Mutating a nanobody against the chaperone CsaA

The target is CsaA, a chaperone linked to protein export. Its sequence, which may cover just one domain of the protein, is: MATIDDFKKLDIRVGKIIVVEDFPEARKPAFKITIDFGEEIGLKKSSAQVIKYYKKGDLMGRLVLGVVNFPPRQIGPFISETLTLGVPDLEGDCILIKPDGENAVIGGKLF

The starting nanobody is: EVQLVESGGGLVQAGGSLRLSCVASGIKSLSSAMAWYRQPPGNERDWVATIKNGTTFYADSVKGRFTVSRDNAKNTLYLQMNSLEPEDTATYYCWDDRHNIWGQGTLVTVSS

Predicted complex (target, then binder):
Amino acid sequence: MATIDDFKKLDIRVGKIIVVEDFPEARKPAFKITIDFGEEIGLKKSSAQVIKYYKKGDLMGRLVLGVVNFPPRQIGPFISETLTLGVPDLEGDCILIKPDGENAVIGGKLF
Amino acid sequence: EVQLVESGGGLVQAGGSLRLSCVASGIKSLSSAMAWYRQPPGNERDWVATIKNGTTFYADSVKGRFTVSRDNAKNTLYLQMNSLEPEDTATYYCWDDRHNIWGQGTLVTVSS
Repeated sequence: MATIDDFKKLDIRVGKIIVVEDFPEARKPAFKITIDFGEEIGLKKSSAQVIKYYKKGDLMGRLVLGVVNFPPRQIGPFISETLTLGVPDLEGDCILIKPDGENAVIGGKLF
Repeated sequence: EVQLVESGGGLVQAGGSLRLSCVASGIKSLSSAMAWYRQPPGNERDWVATIKNGTTFYADSVKGRFTVSRDNAKNTLYLQMNSLEPEDTATYYCWDDRHNIWGQGTLVTVSS
């Protein structure tokens, strides 16, 4: 059974996508993205298998949620530094999670 | 209303140089983060360069050849493009983080 202390171990923040690149080395179609989590945390790189619903232009400036306190993960030549959160559609393809409101603060912690 | 207008594109031979400008209007100051993207003919937009709080980041394909900079007094973002190659042919767009807007683009054609 998880507790509130378990929840507090995850550092999940609001970020904004500021770089989107192709990721041809990925096993499945994906983008490499760079997310701005604000001044305290800085920029973090992630990969995202979001090509079904999102073009590069749709991702630029988009608010997302990411886990920022996991160890870096090697994905081929790419080092992923944050886990960008998503939920599945009916086929299991990723739909990104963002704050519901426009006034969310970059670097704001999920609570 | 905030608007971004790119200029400085044109036809240039391989090995040549161009300086692109992106003038922001309807704001008091440039966003802390701004970027250049390019769209080659028949392709999607690709990231070129970002400047955030004076720190610059570049796509591997342009590192050492392109320099992004800004003039806050003129509300202008620049892209200095040196050693141009035919693969640099694209419409170049600037992007403003705070307002999440794009300019209308300026065409750069690099001939061999």

The site lies mostly on β-strands. The target's Ile18, Val19 and Leu43, together with Met60 in a loop, offer a hydrophobic surface. Alongside them are the acidic Glu21, Asp22, Asp36 and Glu39, and the basic Lys16 and Lys56, the last in a helix. Residues are numbered sequentially along each chain, not by an antibody scheme. All structures and changes in binding described here come from computation, not from measurement.

In the starting model, the nanobody's framework forms much of the interface. Its Tyr37 hydrogen bonds to the backbone of target Val20 and, like its Trp102, rests against target Met60. Framework Trp47 covers target Val19 and Glu21, while Arg45 and Asp46 engage target Lys56. The binding loops CDR2 and CDR3 supply the rest. Each step below mutates the parent, meaning the best design so far, and is judged against it.

Step 1. N53T/N100M is predicted to impair binding. In the parent, Asn53 of CDR2 hydrogen bonds to target Glu39, and Asn100 of CDR3 just grazes target Met60 and Gly61. The variant cannot be placed reliably on the target, so its new contacts are unknown. Threonine may be too short to reach the glutamate, or methionine may fit poorly, but the paired change cannot separate these possibilities. The starting design remains the parent.

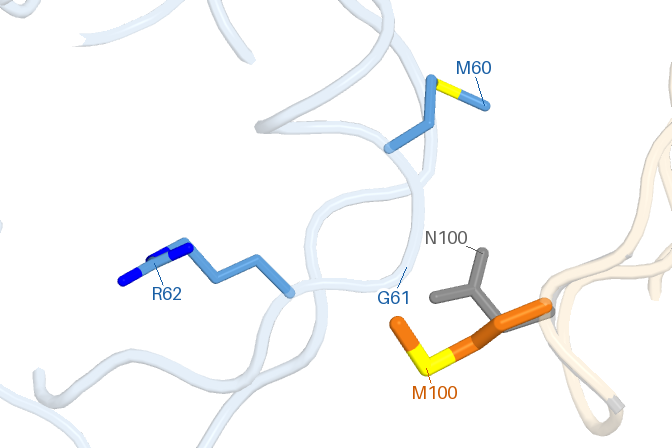
N100M is overlaid on the parent's pose near target Met60, Gly61 and Arg62, with the old side chain gray, the new one orange and target residues blue. Dashes in these pictures mark polar contacts in a single prediction; the text counts only contacts that most of the models share.

Step 2. With W95Y in CDR3, predicted affinity is lower. The nanobody's Trp95 lies against target Ile18, Met60 and Gly61, whereas the tyrosine variant has no dependable bound model. Glycine has no side chain, so a broad, flat ring can come close to the backbone there. Tyrosine is also aromatic, but it is smaller and probably covers this patch less well. Trp95 stays.

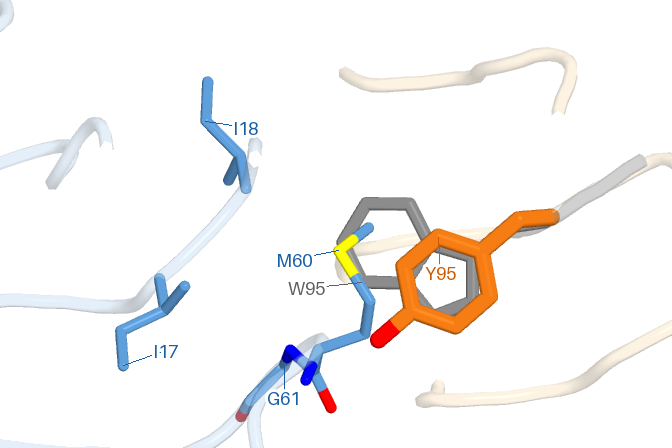
W95Y is superimposed on the parent's pose, beside target Ile17, Ile18, Met60 and Gly61.

Step 3. T56I, in CDR2, is predicted to improve binding. Neither threonine nor isoleucine makes a lasting contact with the target here, so the interface does not explain the gain. The mutation keeps a β-branched side chain while removing a hydroxyl, and an effect on the loop's own shape is one possibility. T56I is carried forward in the new parent.

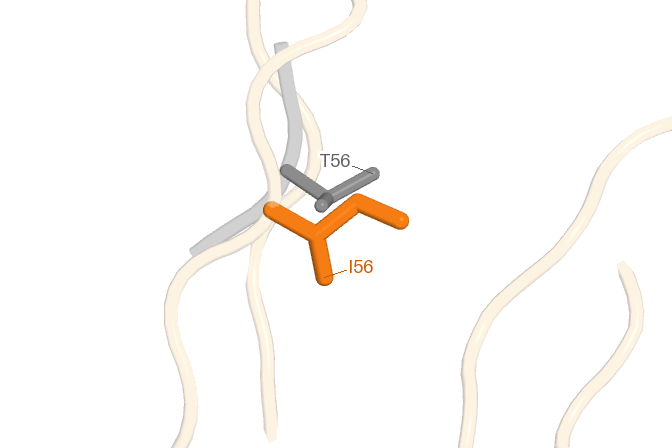
T56I is shown with no target residue near enough to draw.

Step 4. Mutating CDR2 with T50P/K52M sharply reduces predicted binding. The parent's Thr50 sits against target Val19, and its Lys52 forms a salt bridge with target Asp36 while leaning on Leu43. No trustworthy pose emerges for the variant. Methionine resembles the hydrocarbon stem of lysine but lacks its charge, and proline removes a backbone hydrogen bond donor and can distort a strand. Either could account for the loss, and both are dropped.

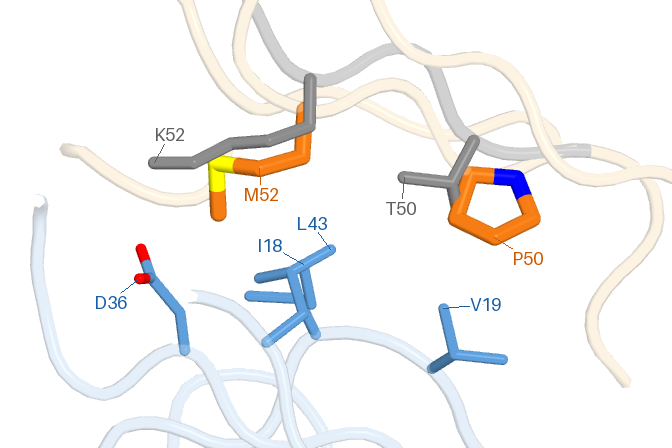
T50P/K52M is laid over the parent's pose, with target Ile18, Val19, Asp36 and Leu43.

Step 5. For T55N, also in CDR2, predicted affinity is lower. Position 55 has no persistent contact with the target before or after the mutation, which leaves the result without a direct explanation. Threonine and asparagine prefer different backbone conformations, so the cause may lie within the loop. The parent is kept.

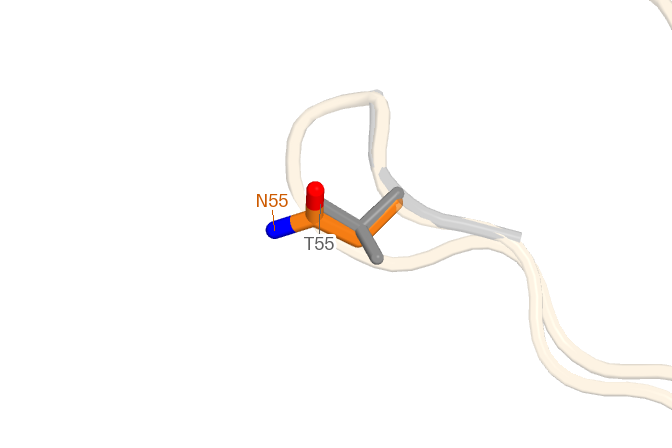
T55N appears alone, as no target residue lies close by.

Step 6. T50I/D97E, spanning CDR2 and CDR3, is predicted to impair binding severely. In the parent, Thr50 contacts target Val19, and Asp97 forms a salt bridge with target Lys16 while sitting near the similarly charged Asp36. The variant's placement is too uncertain to assign contacts. Isoleucine adds bulk where space may be limited, and glutamate extends a negative charge that already has an acidic neighbor. Neither can be blamed individually, and neither is retained.

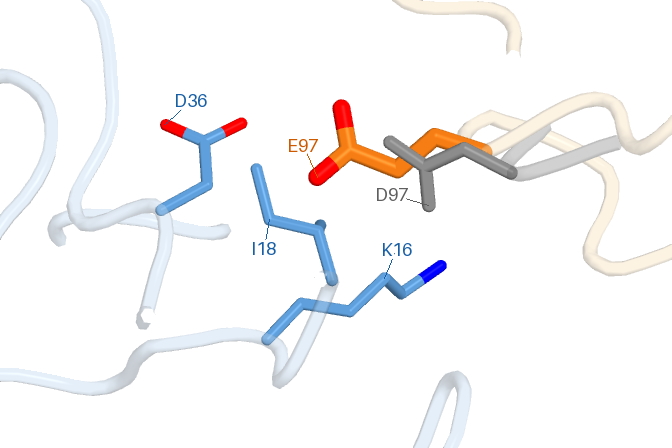
D97E is shown with target Lys16, Ile18 and Asp36.

Step 7. With L30E/F57L, predicted affinity is higher. Position 30, in CDR1, makes no steady contact as either leucine or glutamate. In CDR2, Phe57 had packed against target Leu43, and the smaller Leu57 only brushes Val19, Thr34 and Leu43. Elsewhere, the nanobody's Asn100 gains a hydrogen bond to the backbone of target Met60. This suggests that the nanobody settles a little differently, though the credit cannot be assigned to one mutation. Both join T56I in the parent.

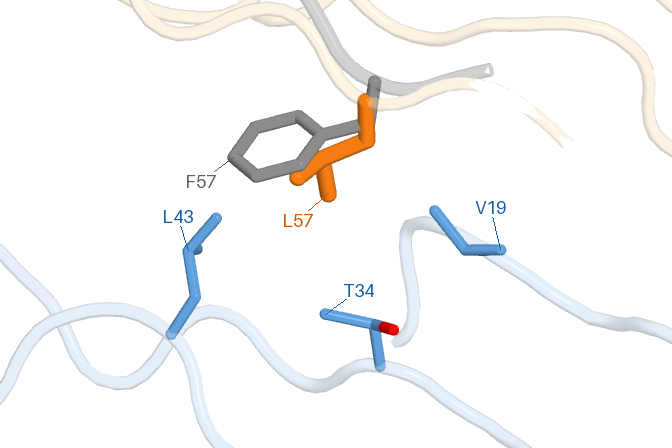
F57L is shown beside target Val19, Thr34 and Leu43.

Step 8. A33L, in CDR1, reduces predicted binding. Leucine contacts target Ile18 just as alanine did, without gaining a new partner. Meanwhile, the nanobody's Thr50 loses its packing with target Val19, Lys52 its packing with target Asp36, and Asn100 its hydrogen bond to target Met60. The larger side chain probably acts as a wedge, showing how extra hydrophobic bulk can disturb a place that a methyl group already fills. Ala33 is retained.

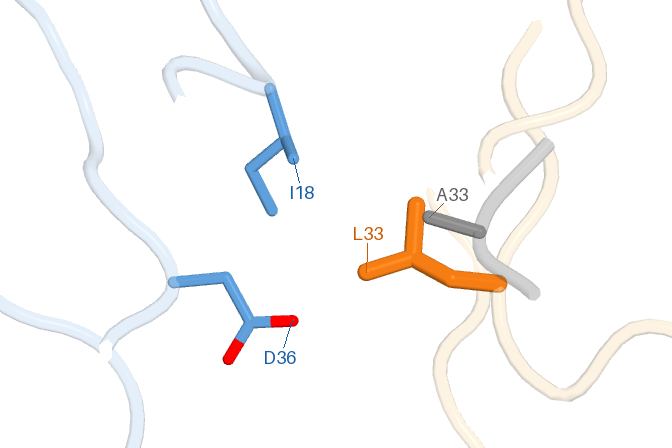
A33L is drawn with target Ile18 and Asp36.

Step 9. After N100F in CDR3, predicted affinity is much lower. The parent's Asn100 hydrogen bonds to the backbone of target Met60, and the variant yields no convincing bound arrangement. A phenyl ring cannot stand in for the hydrogen bonding of an amide, and it needs considerably more room. Both features may matter so close to the target's main chain. The mutation is discarded.

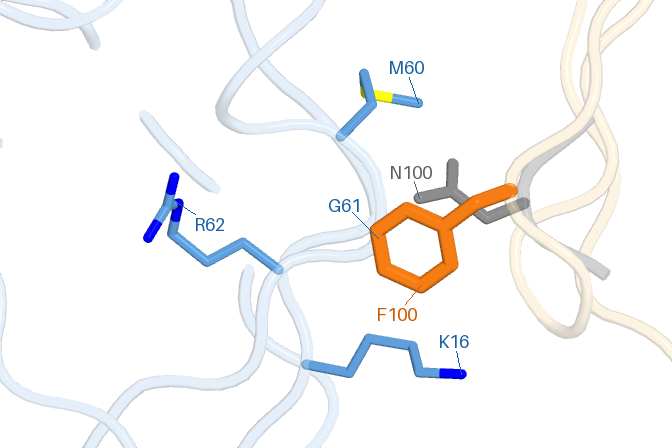
N100F is placed on the parent's pose among target Lys16, Met60, Gly61 and Arg62.

Step 10. L57Y/D97V is predicted to impair binding. Tyr57 packs against target Leu43, which Leu57 touched only lightly. Asp97 in this parent no longer pairs with target Lys16 but still lies near Asp36, whereas Val97 makes a backbone hydrogen bond to Lys16 and rests against Lys16 and Ile18. The nanobody's Tyr37 also gains a hydrogen bond to the backbone of target Ile18. However, its Arg45 loses the bond to target Lys56, and its Thr50 and Lys52 lose their packing with target Val19 and Asp36, respectively. Local gains seem to be outweighed by losses across the interface, and the parent stands.

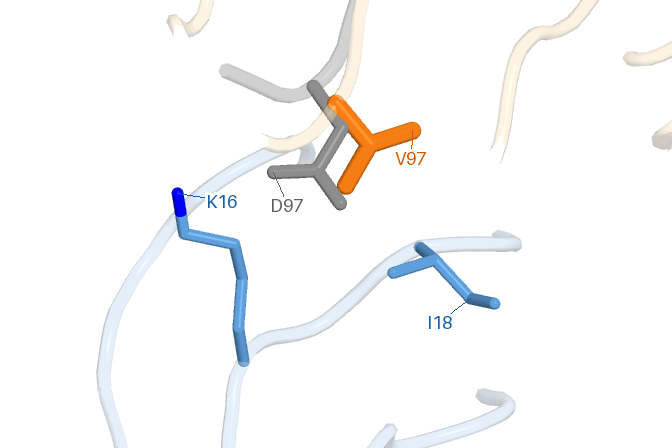
D97V is shown next to target Lys16 and Ile18.

Step 11. With N100E, predicted binding is reduced. Glu100 gives up the hydrogen bond to the target's Met60 backbone and instead lies against Lys16, forming a salt bridge. The nanobody's Asp97 also picks up contacts with target Lys16 and Ile18. An exposed salt bridge often yields little, because both charges are already well solvated, and here it apparently fails to replace what asparagine provided. Asn100 stays.

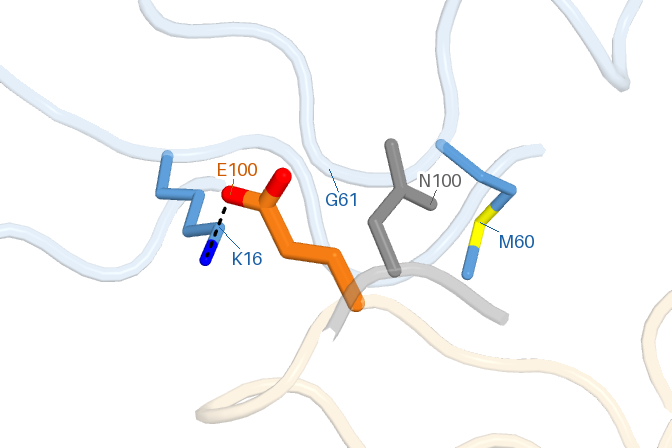
N100E is drawn with target Lys16, Met60 and Gly61.

Step 12. W95I lowers predicted affinity greatly. The parent's tryptophan spans target Ile18, Met60 and Gly61, and without it the model finds no reliable pose. Isoleucine is hydrophobic but compact and branched. Taken with the milder loss for tyrosine on an earlier parent, this suggests that the patch favors a large, flat surface and that hydrophobicity alone is insufficient. The parent keeps Trp95.

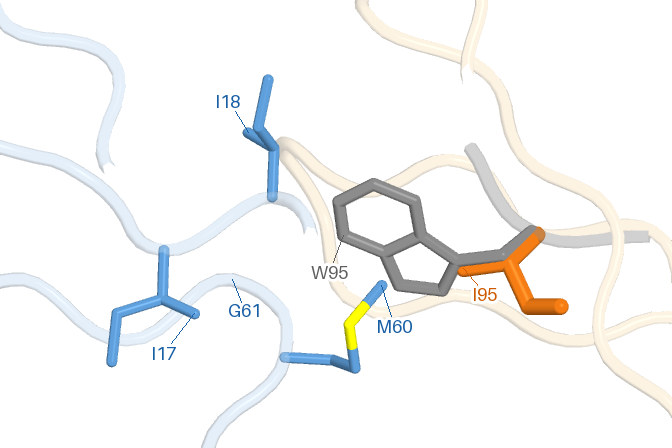
W95I is overlaid on the parent's pose, with target Ile17, Ile18, Met60 and Gly61.

Step 13. The CDR2 pair K52T/L57F is predicted to weaken binding substantially. The parent's Lys52 forms a salt bridge with target Asp36 and lies along Asp36 and Leu43, while Leu57 skims target Val19, Thr34 and Leu43. The variant's contacts cannot be modelled with confidence. Earlier parents held a defined pose with Phe57, which makes the loss of lysine's reach and charge the likelier cause, although this step does not isolate it. Neither mutation goes forward.

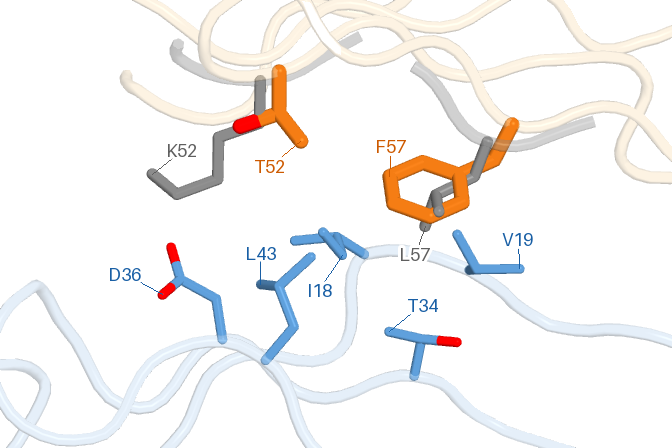
K52T/L57F is shown with target Ile18, Val19, Thr34, Asp36 and Leu43.

Step 14. For A33L/L57E, predicted affinity is far lower. Leu33 still meets target Ile18, but Glu57 keeps none of leucine's light contacts. The nanobody's Thr50 comes away from target Val19, and its Lys52 stops packing against target Asp36 and Leu43. Because A33L alone cost less on this same parent in step 8, glutamate appears to add a penalty. A carboxylate is plausibly a poor match for a largely nonpolar patch with Asp36 nearby. The parent is unchanged.

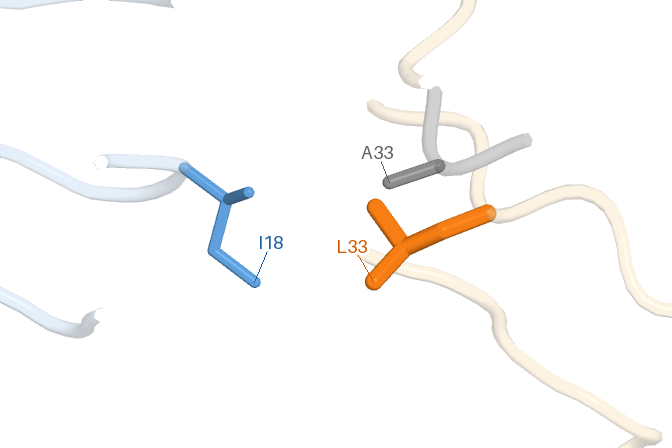
A33L is shown against target Ile18.

Step 15. N100R strongly reduces predicted binding. In place of asparagine's hydrogen bond to the target backbone, arginine makes only glancing contact with Met60 and Gly61. The nanobody's Trp95 loses its packing with target Ile18, and its Lys52 with target Leu43. Its Asp97 is no longer close to target Asp36, but any relief is evidently too small. As with phenylalanine and glutamate, a larger side chain seems unable to do asparagine's job, and the mutation is set aside.

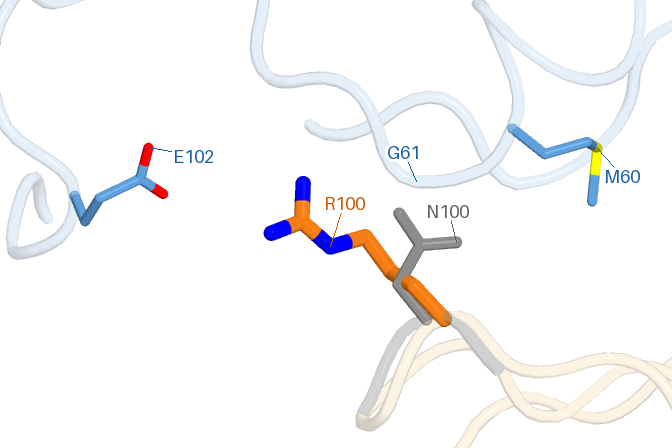
N100R is drawn with target Met60, Gly61 and Glu102.

Step 16. D97S, in CDR3, raises predicted affinity. The parent's Asp97 holds a negative charge near target Asp36, while the neutral Ser97 forms a backbone hydrogen bond to target Lys16. The nanobody's Asn53 also regains the hydrogen bond to target Glu39 seen in the starting design. On the other side of the balance, its Lys52 slips off target Leu43, and framework Glu44 approaches the acidic target Asp22. Relief of repulsion, together with the hydrogen bonds, probably outweighs these costs. Valine also removed the charge in step 10, but it is bulkier and came with L57Y, so charge removal does not guarantee a gain. D97S enters the parent.

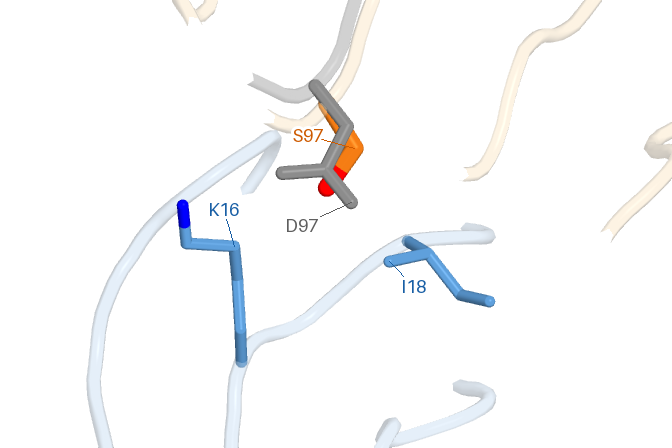
D97S is shown beside target Lys16 and Ile18.

Step 17. With L57T, predicted binding is greatly reduced. Leu57 now only grazes target Thr34 and Leu43, and the shorter threonine has no stable contact. The nanobody's Ala33 loses target Ile18, and its Asn53 loses the bond to target Glu39. Its Lys52 returns to target Leu43 and its Glu44 moves away from target Asp22, without rescuing the design. Leucine may help to orient the nanobody more than its light contact would suggest. Leu57 is kept.

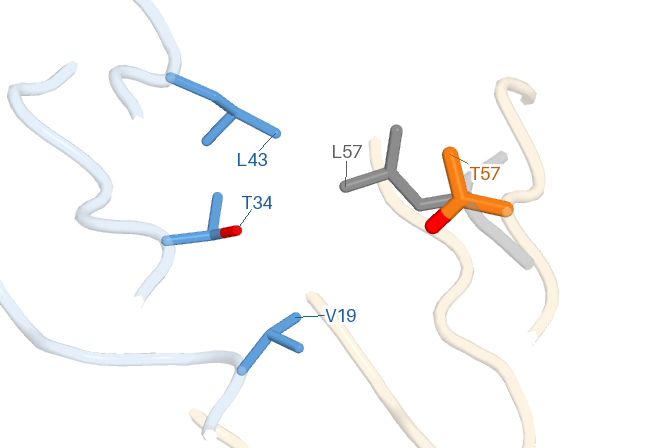
L57T is drawn with target Val19, Thr34 and Leu43.

Step 18. S29L/T55N is predicted to impair binding. Position 29, in CDR1, has no consistent target contact with either side chain, and Asn55 loses the faint contact that Thr55 now makes with target Leu43. These small differences explain little. The result agrees with that for T55N alone in step 5, while the effect of S29L remains unknown. Both are dropped.

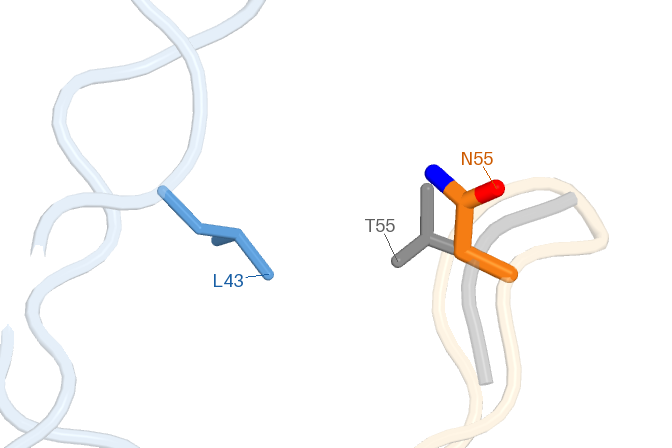
T55N is shown near target Leu43.

The best design overall is the one from step 16, carrying L30E/T56I/F57L/D97S. Its predicted affinity is much higher than that of the starting nanobody, and its interface is modelled with confidence. Its sequence is: EVQLVESGGGLVQAGGSLRLSCVASGIKSESSAMAWYRQPPGNERDWVATIKNGTILYADSVKGRFTVSRDNAKNTLYLQMNSLEPEDTATYYCWDSRHNIWGQGTLVTVSS

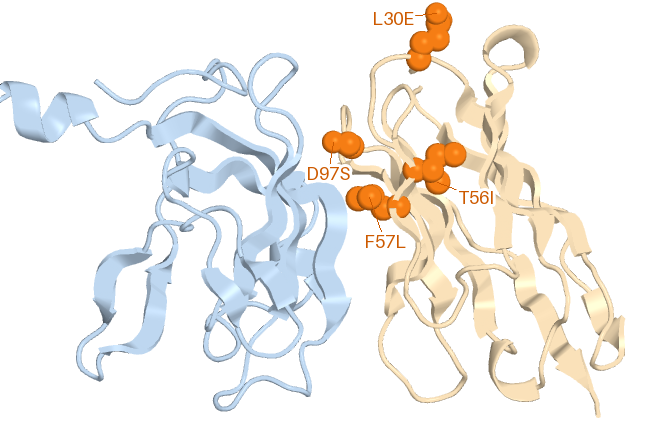
The whole final complex is shown with the target pale blue, the nanobody pale orange and the side chains that differ from the start as orange spheres.

For this site on CsaA, the predictions favor a binder that covers the hydrophobic surface with aromatic side chains. The nanobody's Trp95 spans target Ile18, Met60 and Gly61, and neither tyrosine nor isoleucine replaces it. Framework Tyr37, Trp47 and Trp102 extend that cover, and Arg45 and Asp46 hold target Lys56, although these residues were never varied. Close packing appears to suit modest side chains elsewhere, with Ala33 against target Ile18 and Thr50 against target Val19, the latter tested only in paired mutations. At position 57, leucine is favored over threonine and, apparently, glutamate.

Among the polar positions, the predictions favor Asn100 for bonding to the target's Met60 backbone, and a small, neutral Ser97 near target Lys16 and Asp36. They also support Lys52 opposite target Asp36 and Asn53 opposite target Glu39, though that evidence comes from paired mutations. Ile56 and Thr55 are preferred for reasons the contacts do not reveal, and the separate value of Glu30 is unknown. The changes they disfavor are added bulk at 33 or 100, a smaller side chain at 95, loss of the positive charge at 52, and an acidic side chain close to the target's Asp36.